The target is Activator of Hsp90 ATPase homologue 1/2-like C-terminal domain-containing protein, from Actinomycetes.

Target sequence: MNAAPNTTPDNTGSKKDAGWEVGVRETVDVPLPVVWQYLVSAGVPVWLGKGELRGVKGFTYSMADGVRGEVLAYTEGSKIRLSWRPDDWPHDTVLVISVKEVEAGTTIAIHHQELADRDERRMMLGHWKNVVGDLAKALS

Starting nanobody, numbered sequentially along the chain: QLQLVESGGGLVQAGGSMRLSCAASGTLTAVSMGWHRQAPGKQRELVAKILLDYARYDDSVKGRFTISRDNTKNTVYLQMNSLKVEDTAVYYCAAWVYDGGWRTYWGQGTQVTVSS

Co-folded model of the target and the binder:
């Protein structure tokens, strides 16, 4: 029962890495307040799943598809940081969704951290590319 | 399921006005609603779309058409002013629903004919 948690990944990489991670983004020609309101309301089923999400640190969520976690940080009009764990995974991850005003409109960014290995990273990269595209479709 | 029923089409002279209505019913909630149109021999194209209270328009109708949504009646409207002959088309109400992916629901369409 004394197995060391958080052991180095199989690739014997740098110990100062925070684990595997991916990032995706899309820019939409829509004002930031509209994009933000969408992301925390009608957009929640698109990027997180069917279920309630309240924008307050400490809120625990449980989506219909089995994804669950906790809101770790919430900055209105800027970003949501949350733990994210599908029911068939043995570990938590960290998910950040954020918006930033840019000249062409608003950039939506999704950053997924603490993935276990290269296979999880590859799968989640594909998933988040699809998600950010779907978010942008509603706004275009 | 979601059903969309358009009304308000018909014949109007160039320069005139017309208001289309689209009533939504069913168990699903649309994330966004809008209007498309299809002129004879052309592809169906977006005219106007509303998400929350944010409206967007095709450039050809900007300033002349206004889309609005009445949540108390689950109804979306298209007010069409300064109508031109090239606005003649079948107008379709559309609703965008997310259920594991985007799905578009369509009304049956209503004919708008603008005569010179």

All structures and binding effects here are computed rather than measured, so they may be mistaken.

## Round 1: Y98→P

Here Y98→P, in the binder's CDR3, sharply lowers predicted binding. Y98 rests against the target's P45, V46 and D134, and with proline the binder has no reliable placement. Losing the broad ring probably matters, and proline may also distort the loop. The starting nanobody remains the working design.

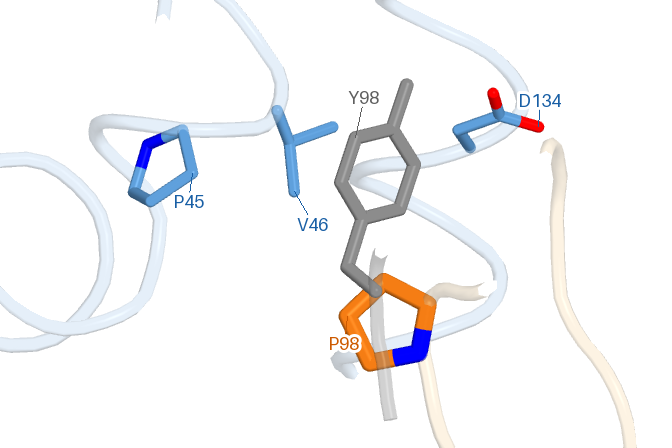
Y98→P beside P45, V46 and D134, with the old side chain gray, the new one orange and target residues blue. Dashes in these pictures mark polar contacts in a single prediction; only those that persist from model to model count as bonds in the text.

## Round 2: Y98→L

Our calculations indicate that Y98→L disfavors complex formation. Leucine reaches the target's V46 and D134 but misses P45. The binder's K49 and W102 also lose their hydrogen bonds to the target backbone, at K137 and D134 respectively. A smaller hydrophobic group seems to do only part of the ring's job, so Y98 stays.

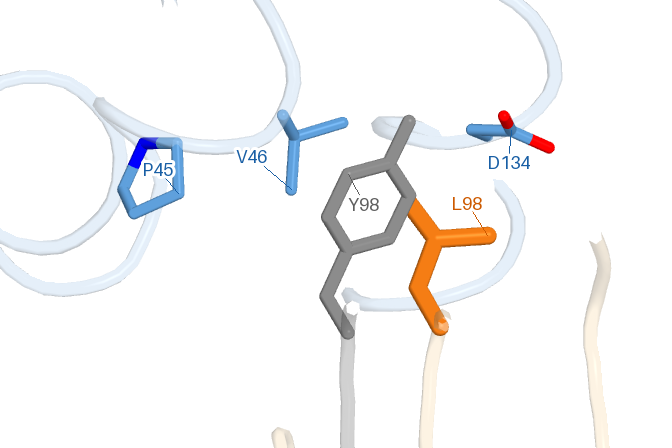
Y98→L with target residues P45, V46 and D134.

## Round 3: Y54→G

The binder's CDR2 is changed by Y54→G, and a large predicted loss of binding follows. Y54 covers a nonpolar patch formed by the target's loop residues V30 and P31 and the helical V34. Glycine has no side chain to cover it, which may be why this variant finds no convincing fit.

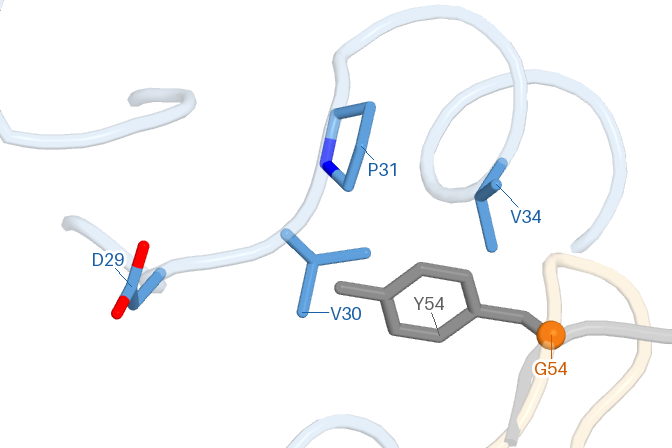
Y54→G laid onto the working design's pose, near target residues V30, P31 and V34.

## Round 4: R56→Y

R56→Y, also in CDR2, greatly reduces modelled binding. Arginine makes a hydrogen bond to the backbone of the target's L139, while the tyrosine variant cannot be placed with confidence. A stiff ring is probably a poor substitute for a long, flexible hydrogen bond donor.

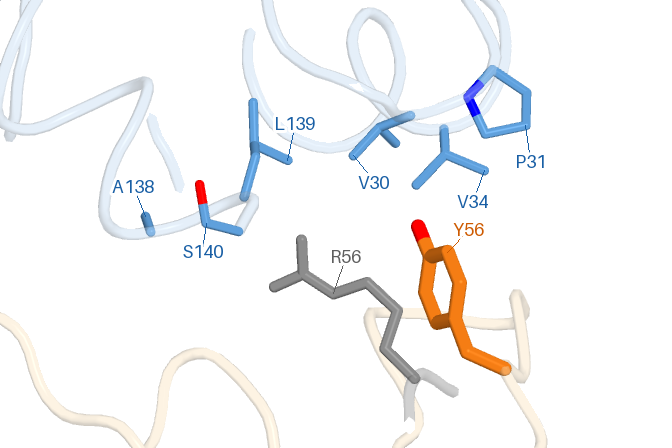
R56→Y with target residues including A138, L139 and S140.

## Round 5: L51→I

The calculations suggest that L51→I in CDR2 makes the complex less favorable. Leucine touches the target's Y38 and A138, whereas isoleucine meets L139 instead. The side chains are the same size, but isoleucine branches closer to the backbone, so shape is the likely cause. L51 stays.

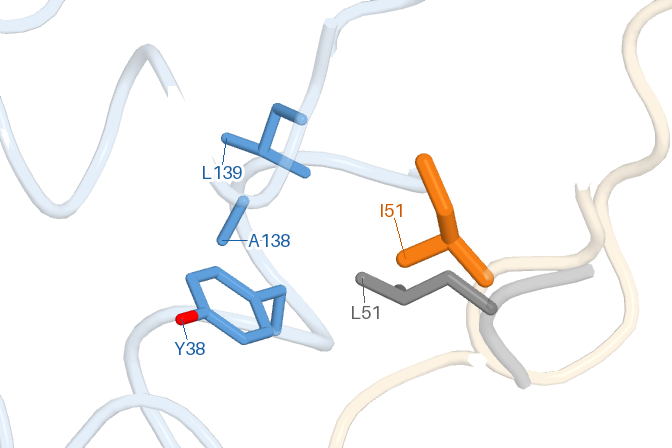
L51→I among target residues Y38, A138 and L139.

## Round 6: K49→L

With K49→L in CDR2, predicted binding is severely impaired. Lysine donates a hydrogen bond to the backbone of the target's K137, and with leucine no dependable complex emerges. Leucine is shorter and has no polar tip, which could account for the loss.

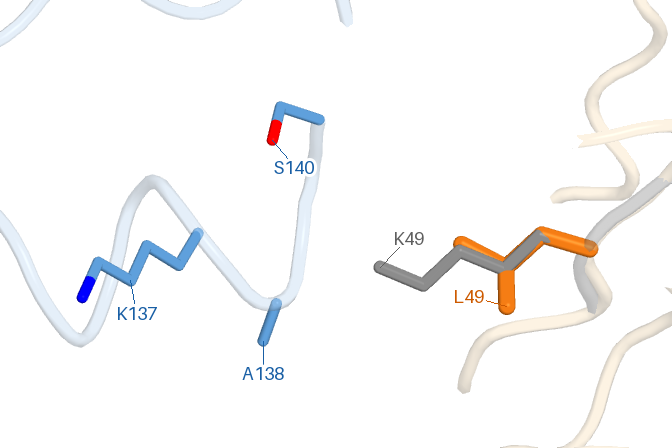
K49→L overlaid on the working design's pose, beside target residues K137, A138 and S140.

## Round 7: Y54→Q

Here Y54→Q steeply lowers expected binding. Tyrosine's contacts with the target's V30, P31 and V34 give way to an uncertain arrangement. Together with the glycine result, this suggests that the patch needs a broad, largely nonpolar face, which glutamine lacks.

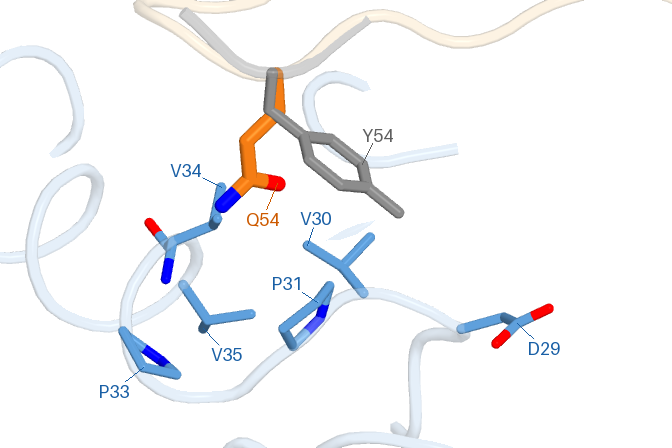
Y54→Q laid onto the working design's pose, with target residues including V30, P31 and V34.

## Round 8: Y98→N

Our calculations indicate that Y98→N strongly disfavors the complex. Small, polar asparagine seems unable to replace the ring against the target's P45, V46 and D134, and the binder's position becomes unclear. Leucine at least preserves some of that contact, so size and hydrophobicity may both count.

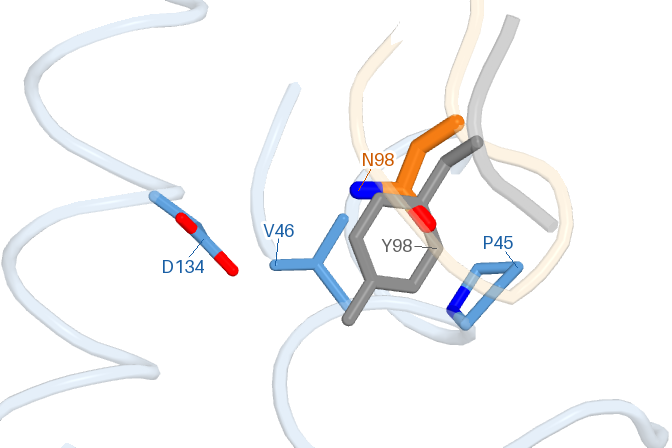
Y98→N next to target residues P45, V46 and D134.

## Round 9: K49→Y

The binder receives K49→Y, and computed binding falls a long way. No trustworthy pose replaces the one in which lysine bonds to the backbone of the target's K137. Tyrosine can donate a hydrogen bond too, so lysine's charge, flexibility or slender shape may be what suits this spot.

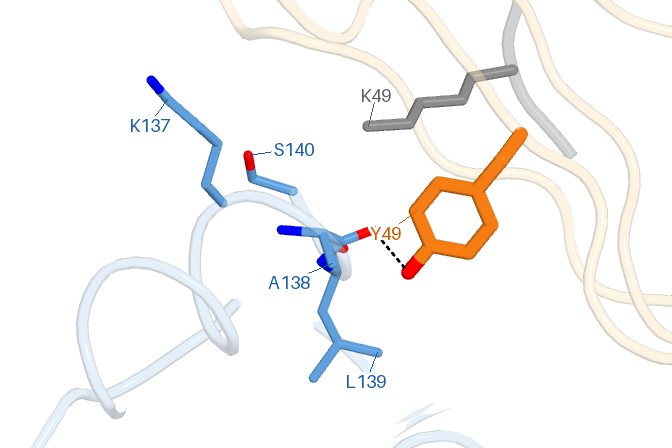
K49→Y with target residues K137, A138, L139 and S140.

## Round 10: V31→F

V31→F, in CDR1, lowers predicted binding. Valine nestles against the target's Y38 and A42, but the phenylalanine variant has no well-defined fit. The ring may be too bulky for this space.

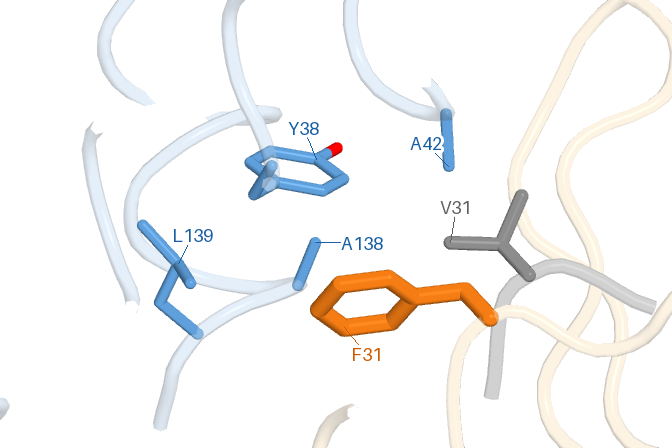
V31→F near target residues Y38, A42, A138 and L139.

## Round 11: L52→T

By our calculations, L52→T in CDR2 weighs heavily against complex formation. Leucine lies along a target helix at Q37 and Y38. Threonine is shorter and more polar, so it probably buries less of that surface, and the binder no longer settles into a clear position. The working design is still the starting sequence.

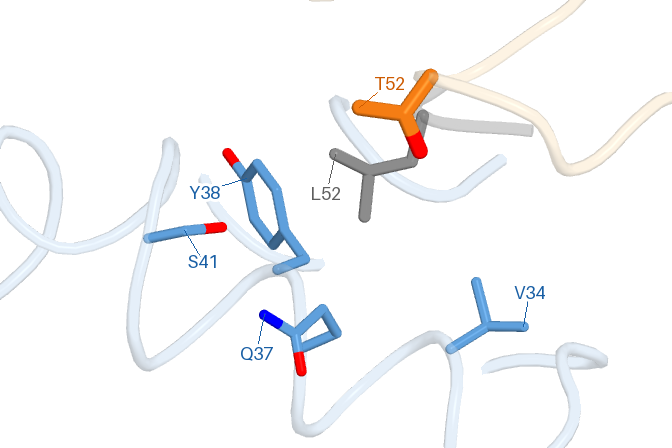
L52→T beside target residues V34, Q37, Y38 and S41.

## Round 12: L52→F

The binder is changed by L52→F, and a large predicted gain in binding follows. Phenylalanine meets the same target residues, Q37 and Y38, and its wider aromatic face may cover them more fully.

The contacts alone do not explain the gain: the binder's K49 loses its hydrogen bond to the target's K137, and L51 parts from the target's Y38 and A138. F52 joins the working design.

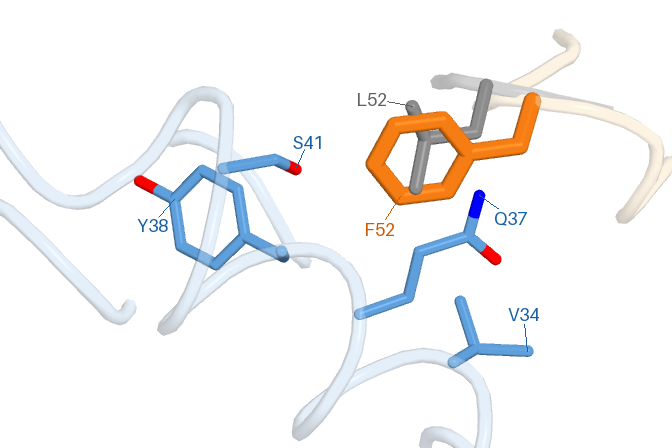
L52→F beside target residues V34, Q37, Y38 and S41.

## Round 13: Y98→W

Here Y98→W raises predicted binding. In the working design, Y98 now touches only the target's P45 and V46. Tryptophan keeps those contacts, reaches D134 and adds a hydrogen bond to the backbone of P45, although the binder's R56 loses a bond it was making to the target backbone at S140.

A larger ring system with an NH donor seems to suit this site, consistent with the losses for proline, leucine and asparagine. W98 is carried forward with F52.

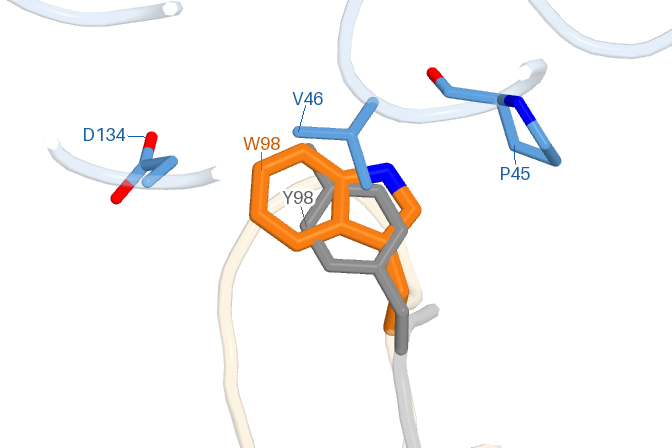
Y98→W with target residues P45, V46 and D134.

## Round 14: A55→G

Our calculations indicate that A55→G in CDR2 is roughly neutral toward complex formation. Neither residue makes lasting contact with the target. Elsewhere, the binder's K49 regains its bond to the target's K137 backbone, while L51 and R56 pick up contacts with the target's Y38 and V30 respectively. Extra contacts need not mean a better design, and A55 stays.

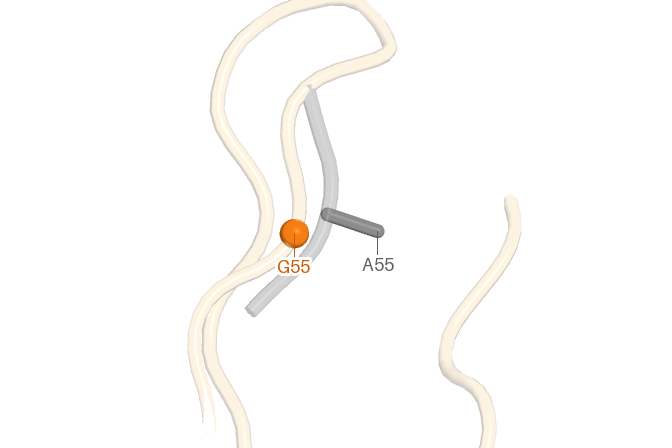
A55→G, with no target residue close enough to be drawn.

## Round 15: K49→P

The mutation K49→P brings a severe drop in modelled binding. In the current working design, lysine bonds to the backbone of the target's S140, and with proline the docking is unresolved. Like leucine and tyrosine, proline removes the long, charged side chain, and it may strain the binder's backbone as well. K49 stays.

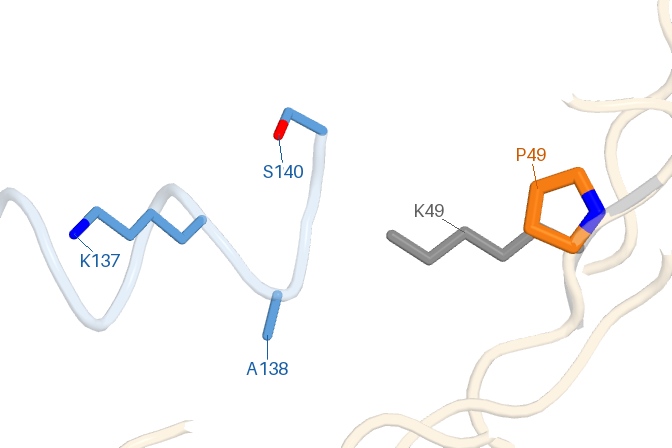
K49→P overlaid on the working design's pose, near target residues K137, A138 and S140.

## Round 16: S32→V

S32→V, in CDR1, increases expected binding. Serine has no consistent partner on the target, whereas valine reaches A138. Pairing these small nonpolar side chains plausibly outweighs the packing lost between the binder's W102 and the target's D134. V32 joins F52 and W98 in the working design.

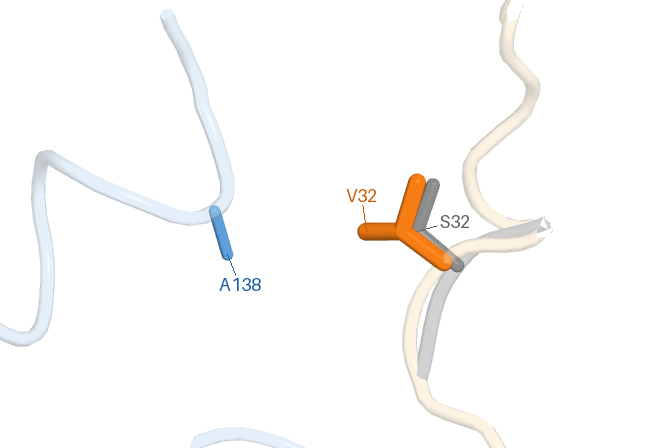
S32→V next to target residue A138.

## Round 17: R56→G

The calculations indicate that R56→G strongly disfavors the complex. Arginine bonds to the backbone of the target's L139 in the working design, and the glycine variant cannot be reliably positioned. As with tyrosine, losing arginine's long reach and charged tip is a likely cause. R56 stays.

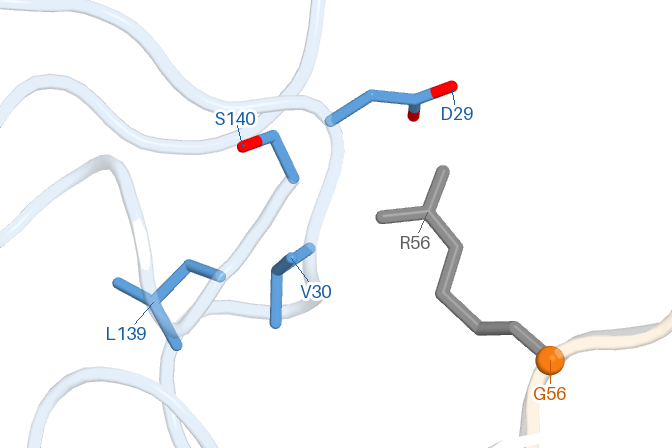
R56→G laid onto the working design's pose, with target residues D29, V30, L139 and S140.

## What this target wants

The best design overall combines S32→V, L52→F and Y98→W. It is predicted to bind far better than the starting nanobody, and its interface is modelled with confidence.

Final sequence: QLQLVESGGGLVQAGGSMRLSCAASGTLTAVVMGWHRQAPGKQRELVAKILFDYARYDDSVKGRFTISRDNTKNTVYLQMNSLKVEDTAVYYCAAWVWDGGWRTYWGQGTQVTVSS

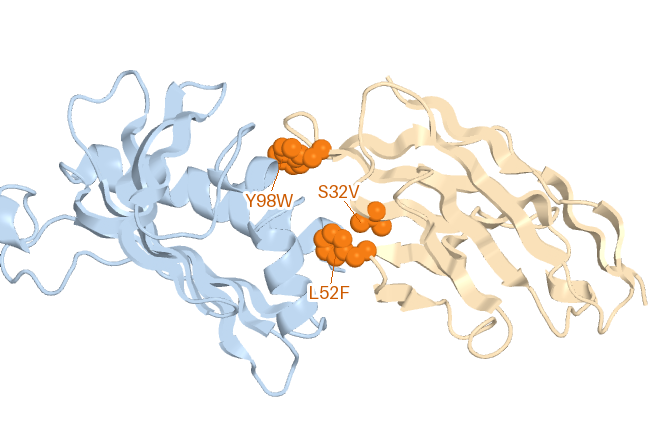
The final complex, with the target pale blue, the binder pale orange and the side chains changed from the start as orange spheres.

The predictions favor aromatic side chains over the target's largely nonpolar patches. The binder's F52 covers Q37 and Y38, and its Y54 covers V30, P31 and V34. Its W98 lies against P45, V46 and D134 and bonds to the P45 backbone. The binder's W102 contacts V46, K137 and A138 and bonds to the D134 backbone, though no mutation tests its importance.

Compact hydrophobic residues are favored around the target's Y38 and A138. The binder's V31 meets Y38 and A42, its V32 meets A138, and its L51 meets Y38. Near the end of the target chain, the predictions prefer long, positively charged donors, with the binder's K49 and R56 reaching the backbone at S140 and L139 respectively.

On the binder, the predictions argue against giving up the rings at 54 and 98, putting a small polar residue at 52, or replacing K49 or R56. They also caution against treating hydrophobic residues as interchangeable: phenylalanine helps at 52 but hurts at 31, and even isoleucine in place of leucine at 51 weakens predicted binding.